Substitutions in a minibinder against a DUF5666 domain-containing protein

Target sequence: MAFALAGFGPIGGQSAAGNLPAQYVYTSTDANSAIDASGYFNEVSGTLNVGDIIQVHGATGGTRTVTNHVVVSNASGVVDVSDGTVVAVVTDSD

Starting binder: SSDNMPFTLEWAEKVGRQLKQNVKQYGNREAAYEFLEKIRKHAGDKQKEADAVVDRARRIIES

The predicted pose of the binder on its target:
Amino acid sequence: MAFALAGFGPIGGQSAAGNLPAQYVYTSTDANSAIDASGYFNEVSGTLNVGDIIQVHGATGGTRTVTNHVVVSNASGVVDVSDGTVVAVVTDSD
Amino acid sequence: SSDNMPFTLEWAEKVGRQLKQNVKQYGNREAAYEFLEKIRKHAGDKQKEADAVVDRARRIIES
């Protein structure tokens, strides 16, 4: 597993309910399909709740692909997210 | 339990605003609708609540 905590953070900075389920961004050189594999986000299972939204910016070393995911289960320390819904394929990296 | 989606209108508004911003930034409204349908599909026995969340979020995206 290649999850990197440095790429994980809340969207919009601090919300009014800072420790409640929120919306997150995750950025990684990993492919979006690797990032949505079961257990990829296990290191943050204590932070994530079912229904949280994660916007993934994957494959950042190549053609960055933006996908949206919802946390569909978080049980026994194992996080599952929905298959990614492609929002954008970013071809202009400048 | 933590395995239940929090289908509230407050969450619908948060989701709708985020998706509206995604549409503004990336120009892909169909991705926003596809994502909302994915949320609806994970409703389990909470389909009525999920329908309400999706309907509210769609109205926000379209406003």

Every structure and binding change here is computed rather than measured, reflecting how a predictive model judges each variant's interface.

Design 1. What do P6Y, K14S and K38R do together, when binder Pro6 rests on target Gly51, Lys14 grazes target Pro21 and Gln23, and Lys38 hydrogen-bonds to target Thr85 and the backbone of Asp83 and Gly84? Prediction: They are expected to hurt binding badly, so the starting binder remains the working design. No reliable bound arrangement emerges, and the blame cannot be divided among the three.

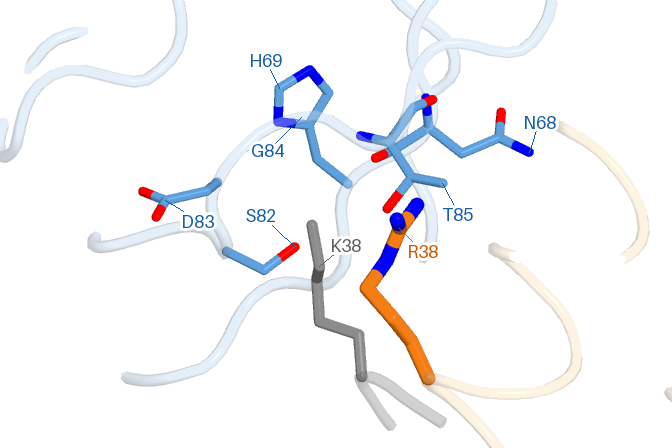
K38R laid onto the earlier pose near target Asp83, Gly84 and Thr85, with the old side chain gray, the new one orange and target residues blue. Here and below, any dashes link polar atoms that lie close in one sampled model; some don't hold up in repeat predictions, and the text doesn't count them.

Design 2. What does Q18F do in the binder's first helix, where Gln18 lies against target Gln23? Prediction: In this sequence it is expected to hurt greatly. The binder cannot be placed with confidence, leaving no contacts to explain the loss.

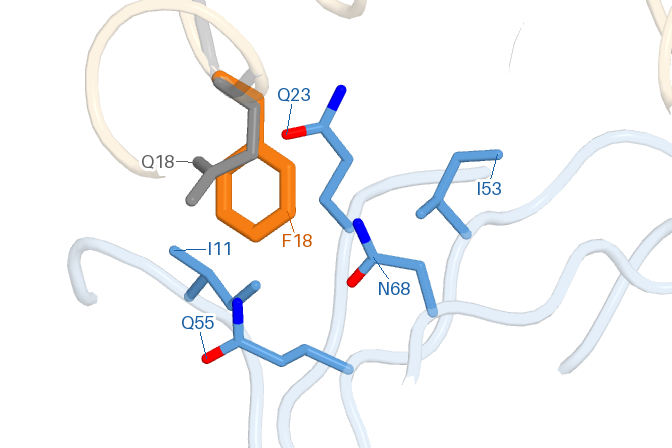
Q18F laid onto the earlier pose among target Ile11, Gln23, Ile53, Gln55 and Asn68.

Design 3. How do L9E, K14R and K38L fare, given that binder Leu9 has no steady target contact, Lys14 skims target Pro21 and Gln23, and Lys38 hydrogen-bonds to target Asp83, Gly84 and Thr85? Prediction: The set is expected to help, and all three enter the working design. Arg14 lies against target Asn19 and Leu20 and makes a backbone hydrogen bond with Gln23, Leu38 meets target Ser82, and Glu9 stays free. The added packing may outweigh the lost hydrogen bonds, though no single substitution can be credited.

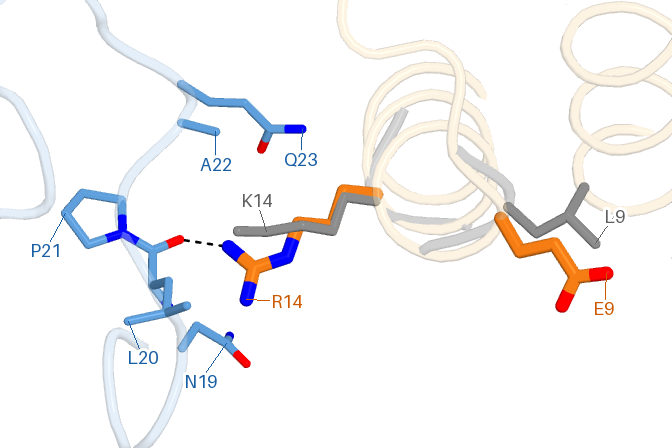
K14R and L9E, with target Asn19 through Gln23.

Design 4. What follows from N28Q, in the binder loop where Asn28 hydrogen-bonds to the backbone of target Val87? Prediction: It is expected to hurt severely. No dependable pose is found. Glutamine keeps the amide but adds a methylene group, so this bond may depend on asparagine's shorter reach.

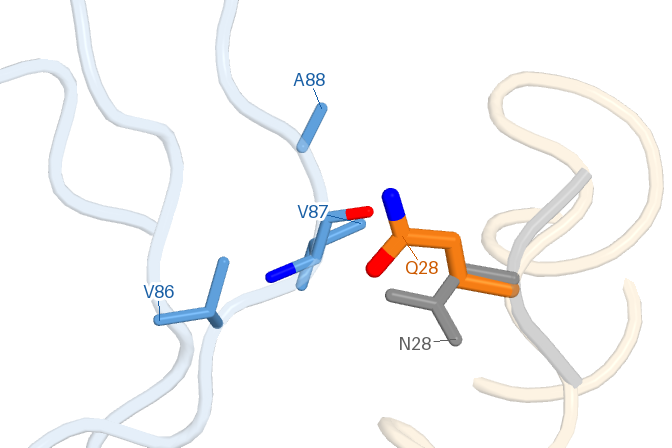
N28Q beside target Val86, Val87 and Ala88.

Design 5. And N22F, where binder Asn22 hydrogen-bonds to target Asn68? Prediction: This is expected to hurt a great deal. The binder's placement becomes uncertain, plausibly because a bulky phenyl ring cannot supply the small amide's hydrogen bond.

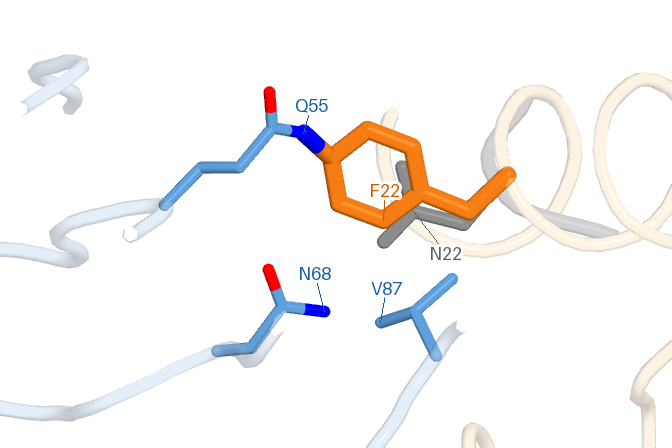
N22F near target Gln55, Asn68 and Val87.

Design 6. What comes of S1V at the binder's tip, where Ser1 only brushes target Asn74? Prediction: The substitution is expected to hurt badly. Val1 makes no lasting contact, and losing so faint a touch does not explain so large an effect.

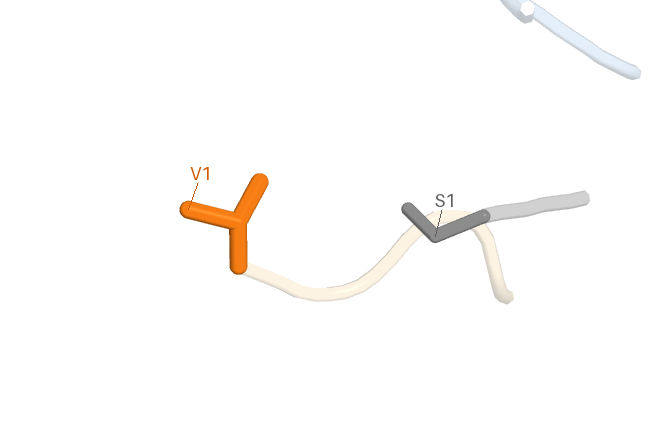
S1V, with the old binder laid onto the new pose and no target residue close enough to draw.

Design 7. How does W11N fare, where binder Trp11 sits against target Gly51 and hydrogen-bonds to its backbone? Prediction: It is expected to hurt. The binder docks differently, with Asn11 just grazing target Leu20 and Gln23. Asparagine is probably too short to hold Gly51 as the aromatic side chain does.

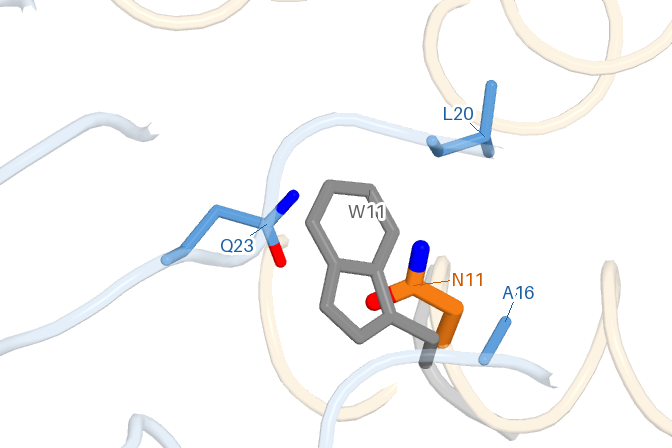
W11N near target Ala16, Leu20 and Gln23, with the old binder laid onto the new pose.

Design 8. What about S1P, L38A and I39M, when binder Ser1 brushes target Asn74, Leu38 leans on target Ser82 and Ile39 lightly touches target Val70? Prediction: Together they are expected to hurt greatly. The complex has no trustworthy geometry. Trimming Leu38 may remove useful packing, but either companion substitution could be responsible.

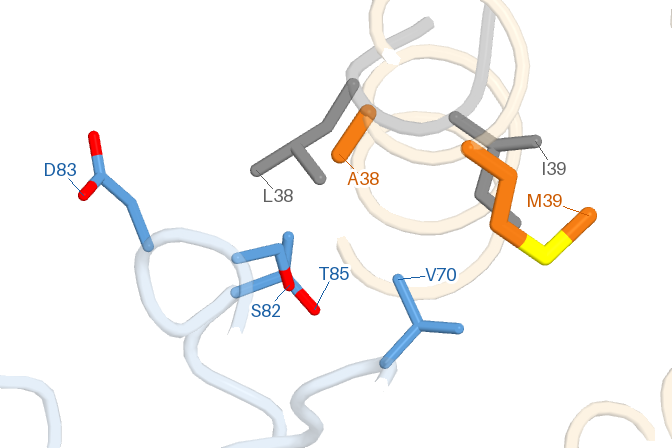
L38A and I39M near target Val70, Ser82, Asp83 and Thr85.

Design 9. What does Q18F do in the present working design, where binder Gln18 both touches and hydrogen-bonds to target Gln23? Prediction: Here it is expected to help, and it is kept. Phe18 nestles among target Ile11, Gln23, Ile53, Gln55 and Asn68, while binder Asn22 gains a hydrogen bond to target Gln55. Covering the two nonpolar isoleucines probably repays the lost polar bond. Only L9E, K14R and K38L separate this sequence from design 2, so the ring's predicted value depends on at least one of them.

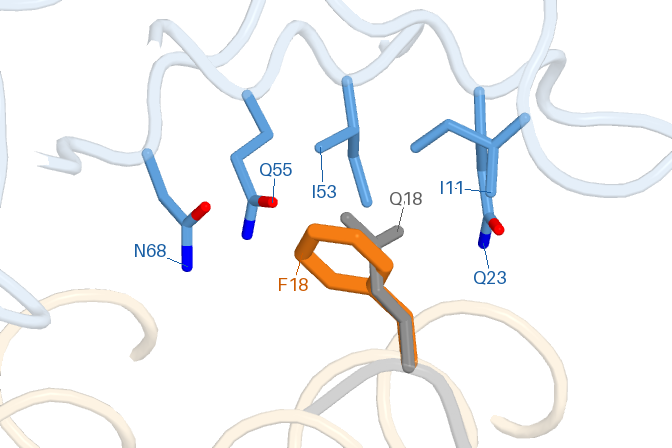
Q18F among target Ile11, Gln23, Ile53, Gln55 and Asn68.

Design 10. What happens with F18R, L19K and N22D, when binder Phe18 covers the patch around target Ile11 and Ile53, Leu19 grazes target Asn68, and Asn22 hydrogen-bonds to target Gln55 and Asn68? Prediction: The trio is expected to hurt severely. No convincing pose remains. Burying charges against this uncharged surface is likely costly, though the separate effects are unknown.

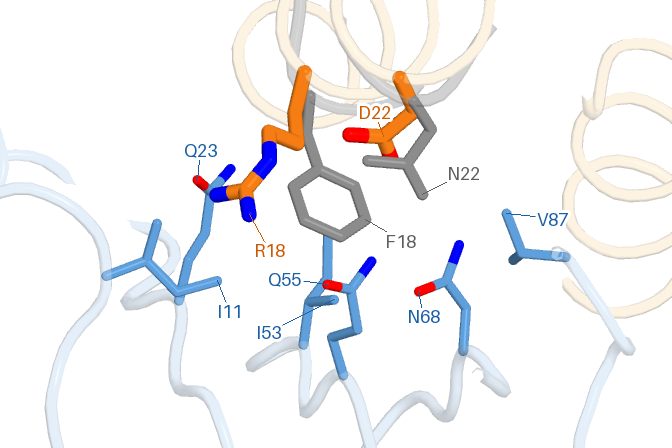
F18R and N22D laid onto the earlier pose near target Ile11, Ile53, Gln55 and Asn68.

Design 11. How do E10D, L19F and L38G fare, where binder Glu10 and Leu19 skim target Leu20 and Asn68 respectively, and Leu38 rests on target Ser82? Prediction: They are expected to hurt. Phe19 presses on target Asn68, and binder Ala31 and Ile39 settle on target Val87 and Val70. However, Asp10 and Gly38 hold nothing steadily, and binder Asn22 loses its bond to target Gln55. Those losses may dominate, and glycine may also loosen the second helix.

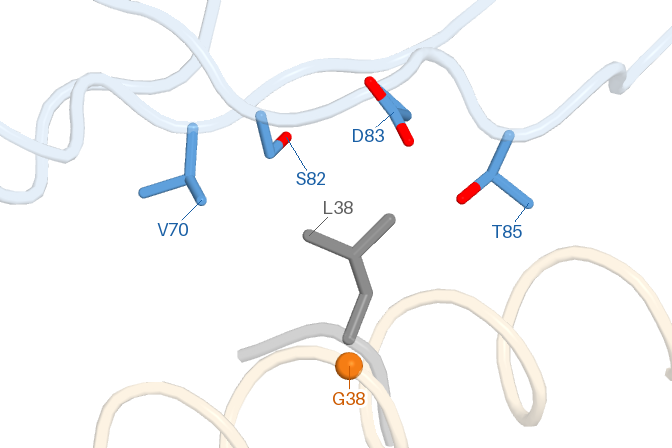
L38G near target Val70, Ser82, Asp83 and Thr85.

Design 12. What results from N4Y, N22S and Y26T, given that binder Asn4 brushes target Val50, Asn22 hydrogen-bonds to target Gln55 and Asn68, and Tyr26 spans target Val66, Val87 and Ala88? Prediction: The combination is expected to hurt badly. Tyr4 still only brushes Val50, Ser22 scarcely reaches target Asn68 and Val87, and Thr26 keeps Val87 alone. Binder Leu38 also leaves target Ser82. The shorter side chains at 22 and 26 seem unable to reach all their former partners.

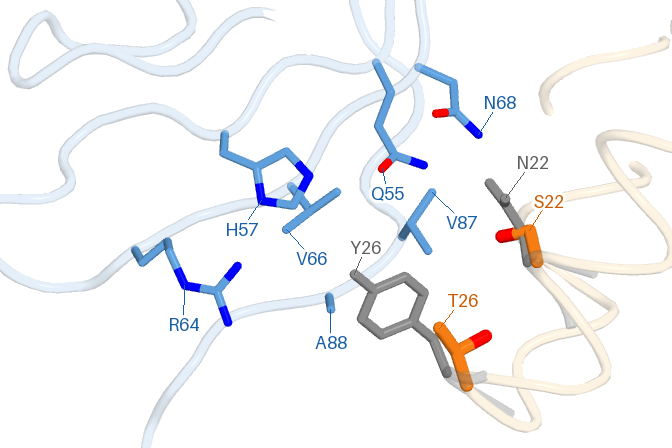
Y26T and N22S near target Gln55, Val66, Asn68, Val87 and Ala88.

Design 13. What of F18P, F35Y and L38M, when binder Phe18 covers the target's Ile11 and Ile53 patch, Phe35 contacts target Ile53, Asn68, His69, Val70 and Thr85, and Leu38 meets target Ser82? Prediction: These are expected to hurt greatly. The binder finds no reliable position. Proline may disrupt the first helix, and tyrosine's hydroxyl may fit poorly in a snug site, but neither is tested alone.

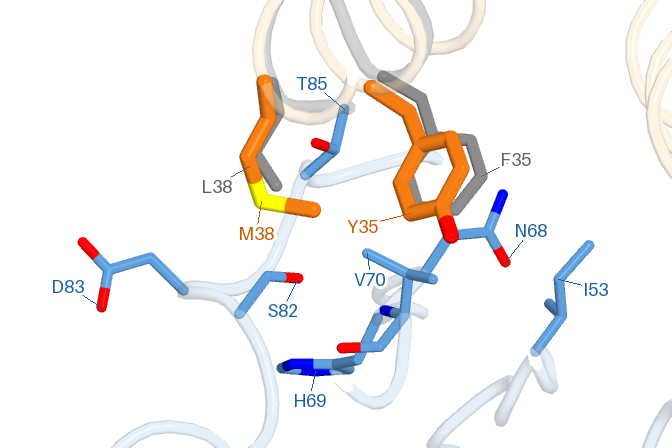
F35Y and L38M laid onto the earlier pose near target Ile53, Asn68, Val70, Ser82 and Thr85.

Design 14. What does W11Y do, where binder Trp11 lies against target Pro21 and Gly51 and hydrogen-bonds to the Gly51 backbone? Prediction: It is expected to help, and it joins the working design. Tyr11 keeps both interactions with Gly51 but no longer rests on Pro21. A smaller aromatic with a hydrogen-bond donor may fit more easily, although the contacts alone do not explain the gain.

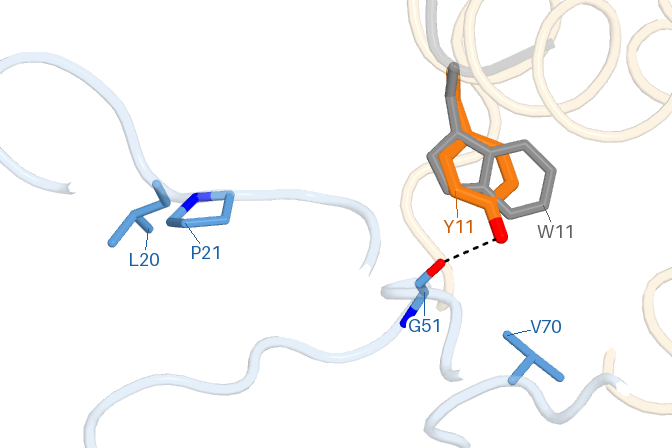
W11Y near target Leu20, Pro21, Gly51 and Val70.

Design 15. How does E34D fare in the second helix, where binder Glu34 just reaches target Thr85? Prediction: It is expected to make little difference, and the working design keeps Glu34. Asp34 touches Thr85 just as lightly, suggesting that the acid's length matters little here.

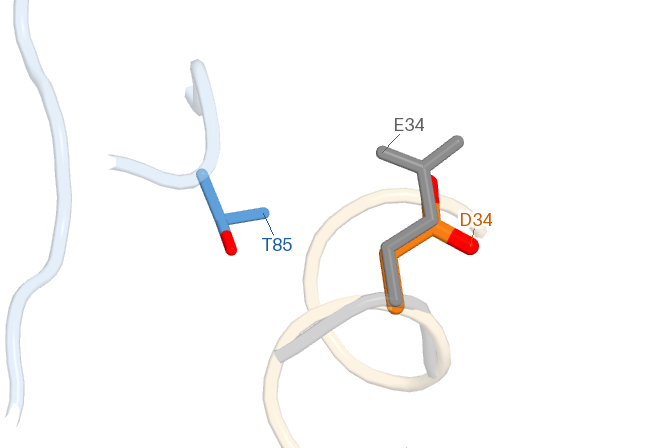
E34D beside target Thr85.

Design 16. And I39R, where binder Ile39 now sits against target Val70? Prediction: It is expected to hurt severely. No credible pose appears, perhaps because a long, charged side chain is a poor partner for a nonpolar valine.

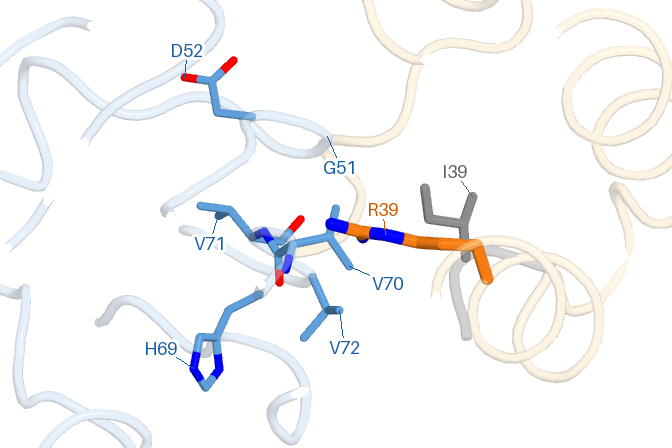
I39R laid onto the earlier pose near target Gly51, Asp52, Val70 and Val72.

Design 17. What follows from N22P, where binder Asn22 hydrogen-bonds to target Gln55 and Asn68? Prediction: The change is expected to hurt a great deal. Pro22 only skims target Gln55 and Val87. Binder Phe18 picks up target Gln55, but binder Tyr26 and Leu38 lose target Val66 and Ser82. Proline's side chain offers no hydrogen bonds and probably distorts the helix.

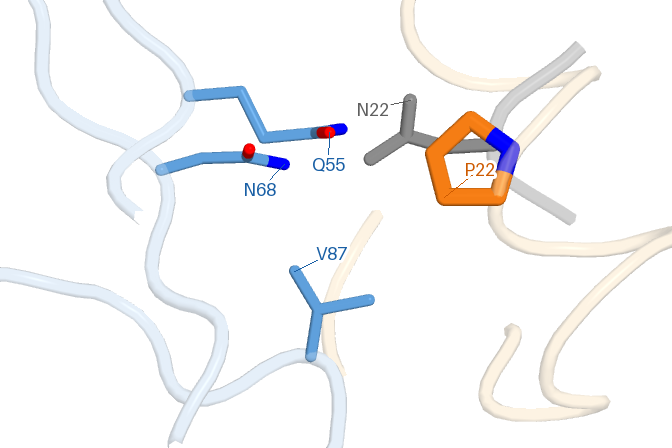
N22P near target Gln55, Asn68 and Val87.

Design 18. What do D3S, P6E and Y11N do, when binder Asp3 grazes target Val50 and Val72, and binder Pro6 and Tyr11 rest on target Gly51, the tyrosine also bonding to its backbone? Prediction: They are expected to hurt badly. The binder shifts, Ser3 and Glu6 lack steady contacts, and Asn11 merely brushes target Gly12, Gly13 and Gln23, although binder Phe18 gains target Gln55. As in design 7, releasing Gly51 is a plausible cause.

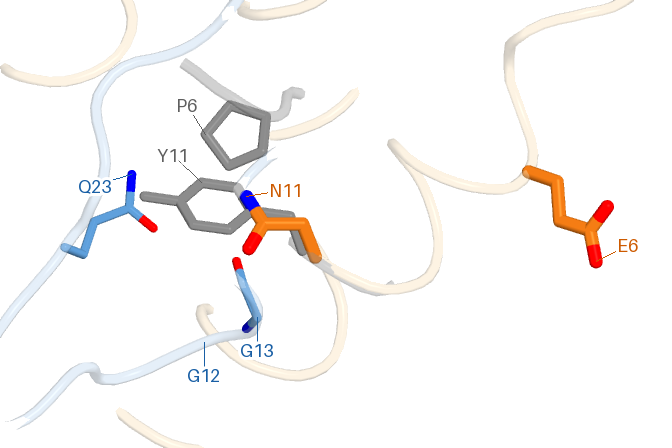
Y11N and P6E with target Gly12, Gly13 and Gln23, the old binder laid onto the new pose.

Design 19. How does L19V fare, where binder Leu19 lightly touches target Asn68? Prediction: Binding is expected to stay about the same, and Leu19 is retained. Val19 has no steady target contact, so that light touch probably contributes little.

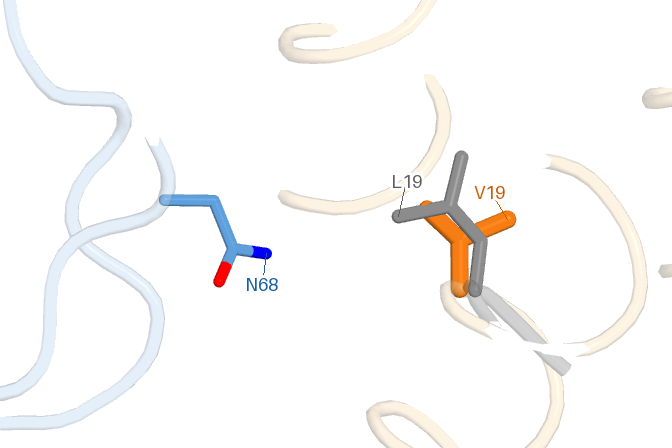
L19V near target Asn68.

The best overall is design 14, which carries L9E, W11Y, K14R, Q18F and K38L. Its interface is modelled with confidence, and it is predicted to bind far better than the starting binder.

Final binder: SSDNMPFTEEYAERVGRFLKQNVKQYGNREAAYEFLELIRKHAGDKQKEADAVVDRARRIIES

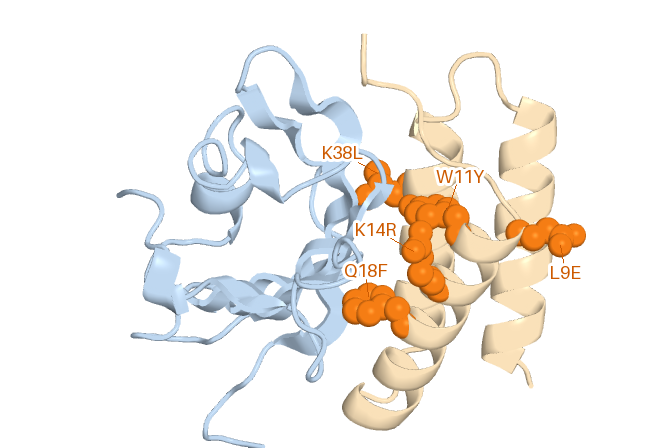
The whole final complex, with the target pale blue, the binder pale orange and side chains that differ from the start as orange spheres.

What does this target want from a binder? The predictions favor aromatic side chains laid across its strands: binder Phe18 over target Ile11 and Ile53, Phe35 over target Ile53 and Val70, and Tyr26 over target Val66, Val87 and Ala88. Phe18 is favored only in the company of Glu9, Arg14 and Leu38, which arrive as a set. In the final model, Arg14 lies by target Ala22 and Gln23, and Leu38 by target Ser82. Binder Val15, Ile39 and His42 extend the packing over target Ile53, Val70 and Val72.

They also favor hydrogen bonds made with the proper reach. Asparagine suits binder position 22, bridging target Gln55 and Asn68, and position 28, holding the backbone of target Val87. Binder position 11 prefers an aromatic donor, tyrosine over tryptophan, at target Gly51, where binder Met5 and Pro6 also rest.

The predictions argue against phenylalanine or proline at binder position 22, a longer amide at 28, asparagine at 11, arginine at 39 and, for unclear reasons, valine at 1. Combinations that put charge or proline into the first helix's contact face, or shrink residues 26 or 38, also fare poorly. Conservative substitutions at the lightly engaged positions 19 and 34 are expected to change little.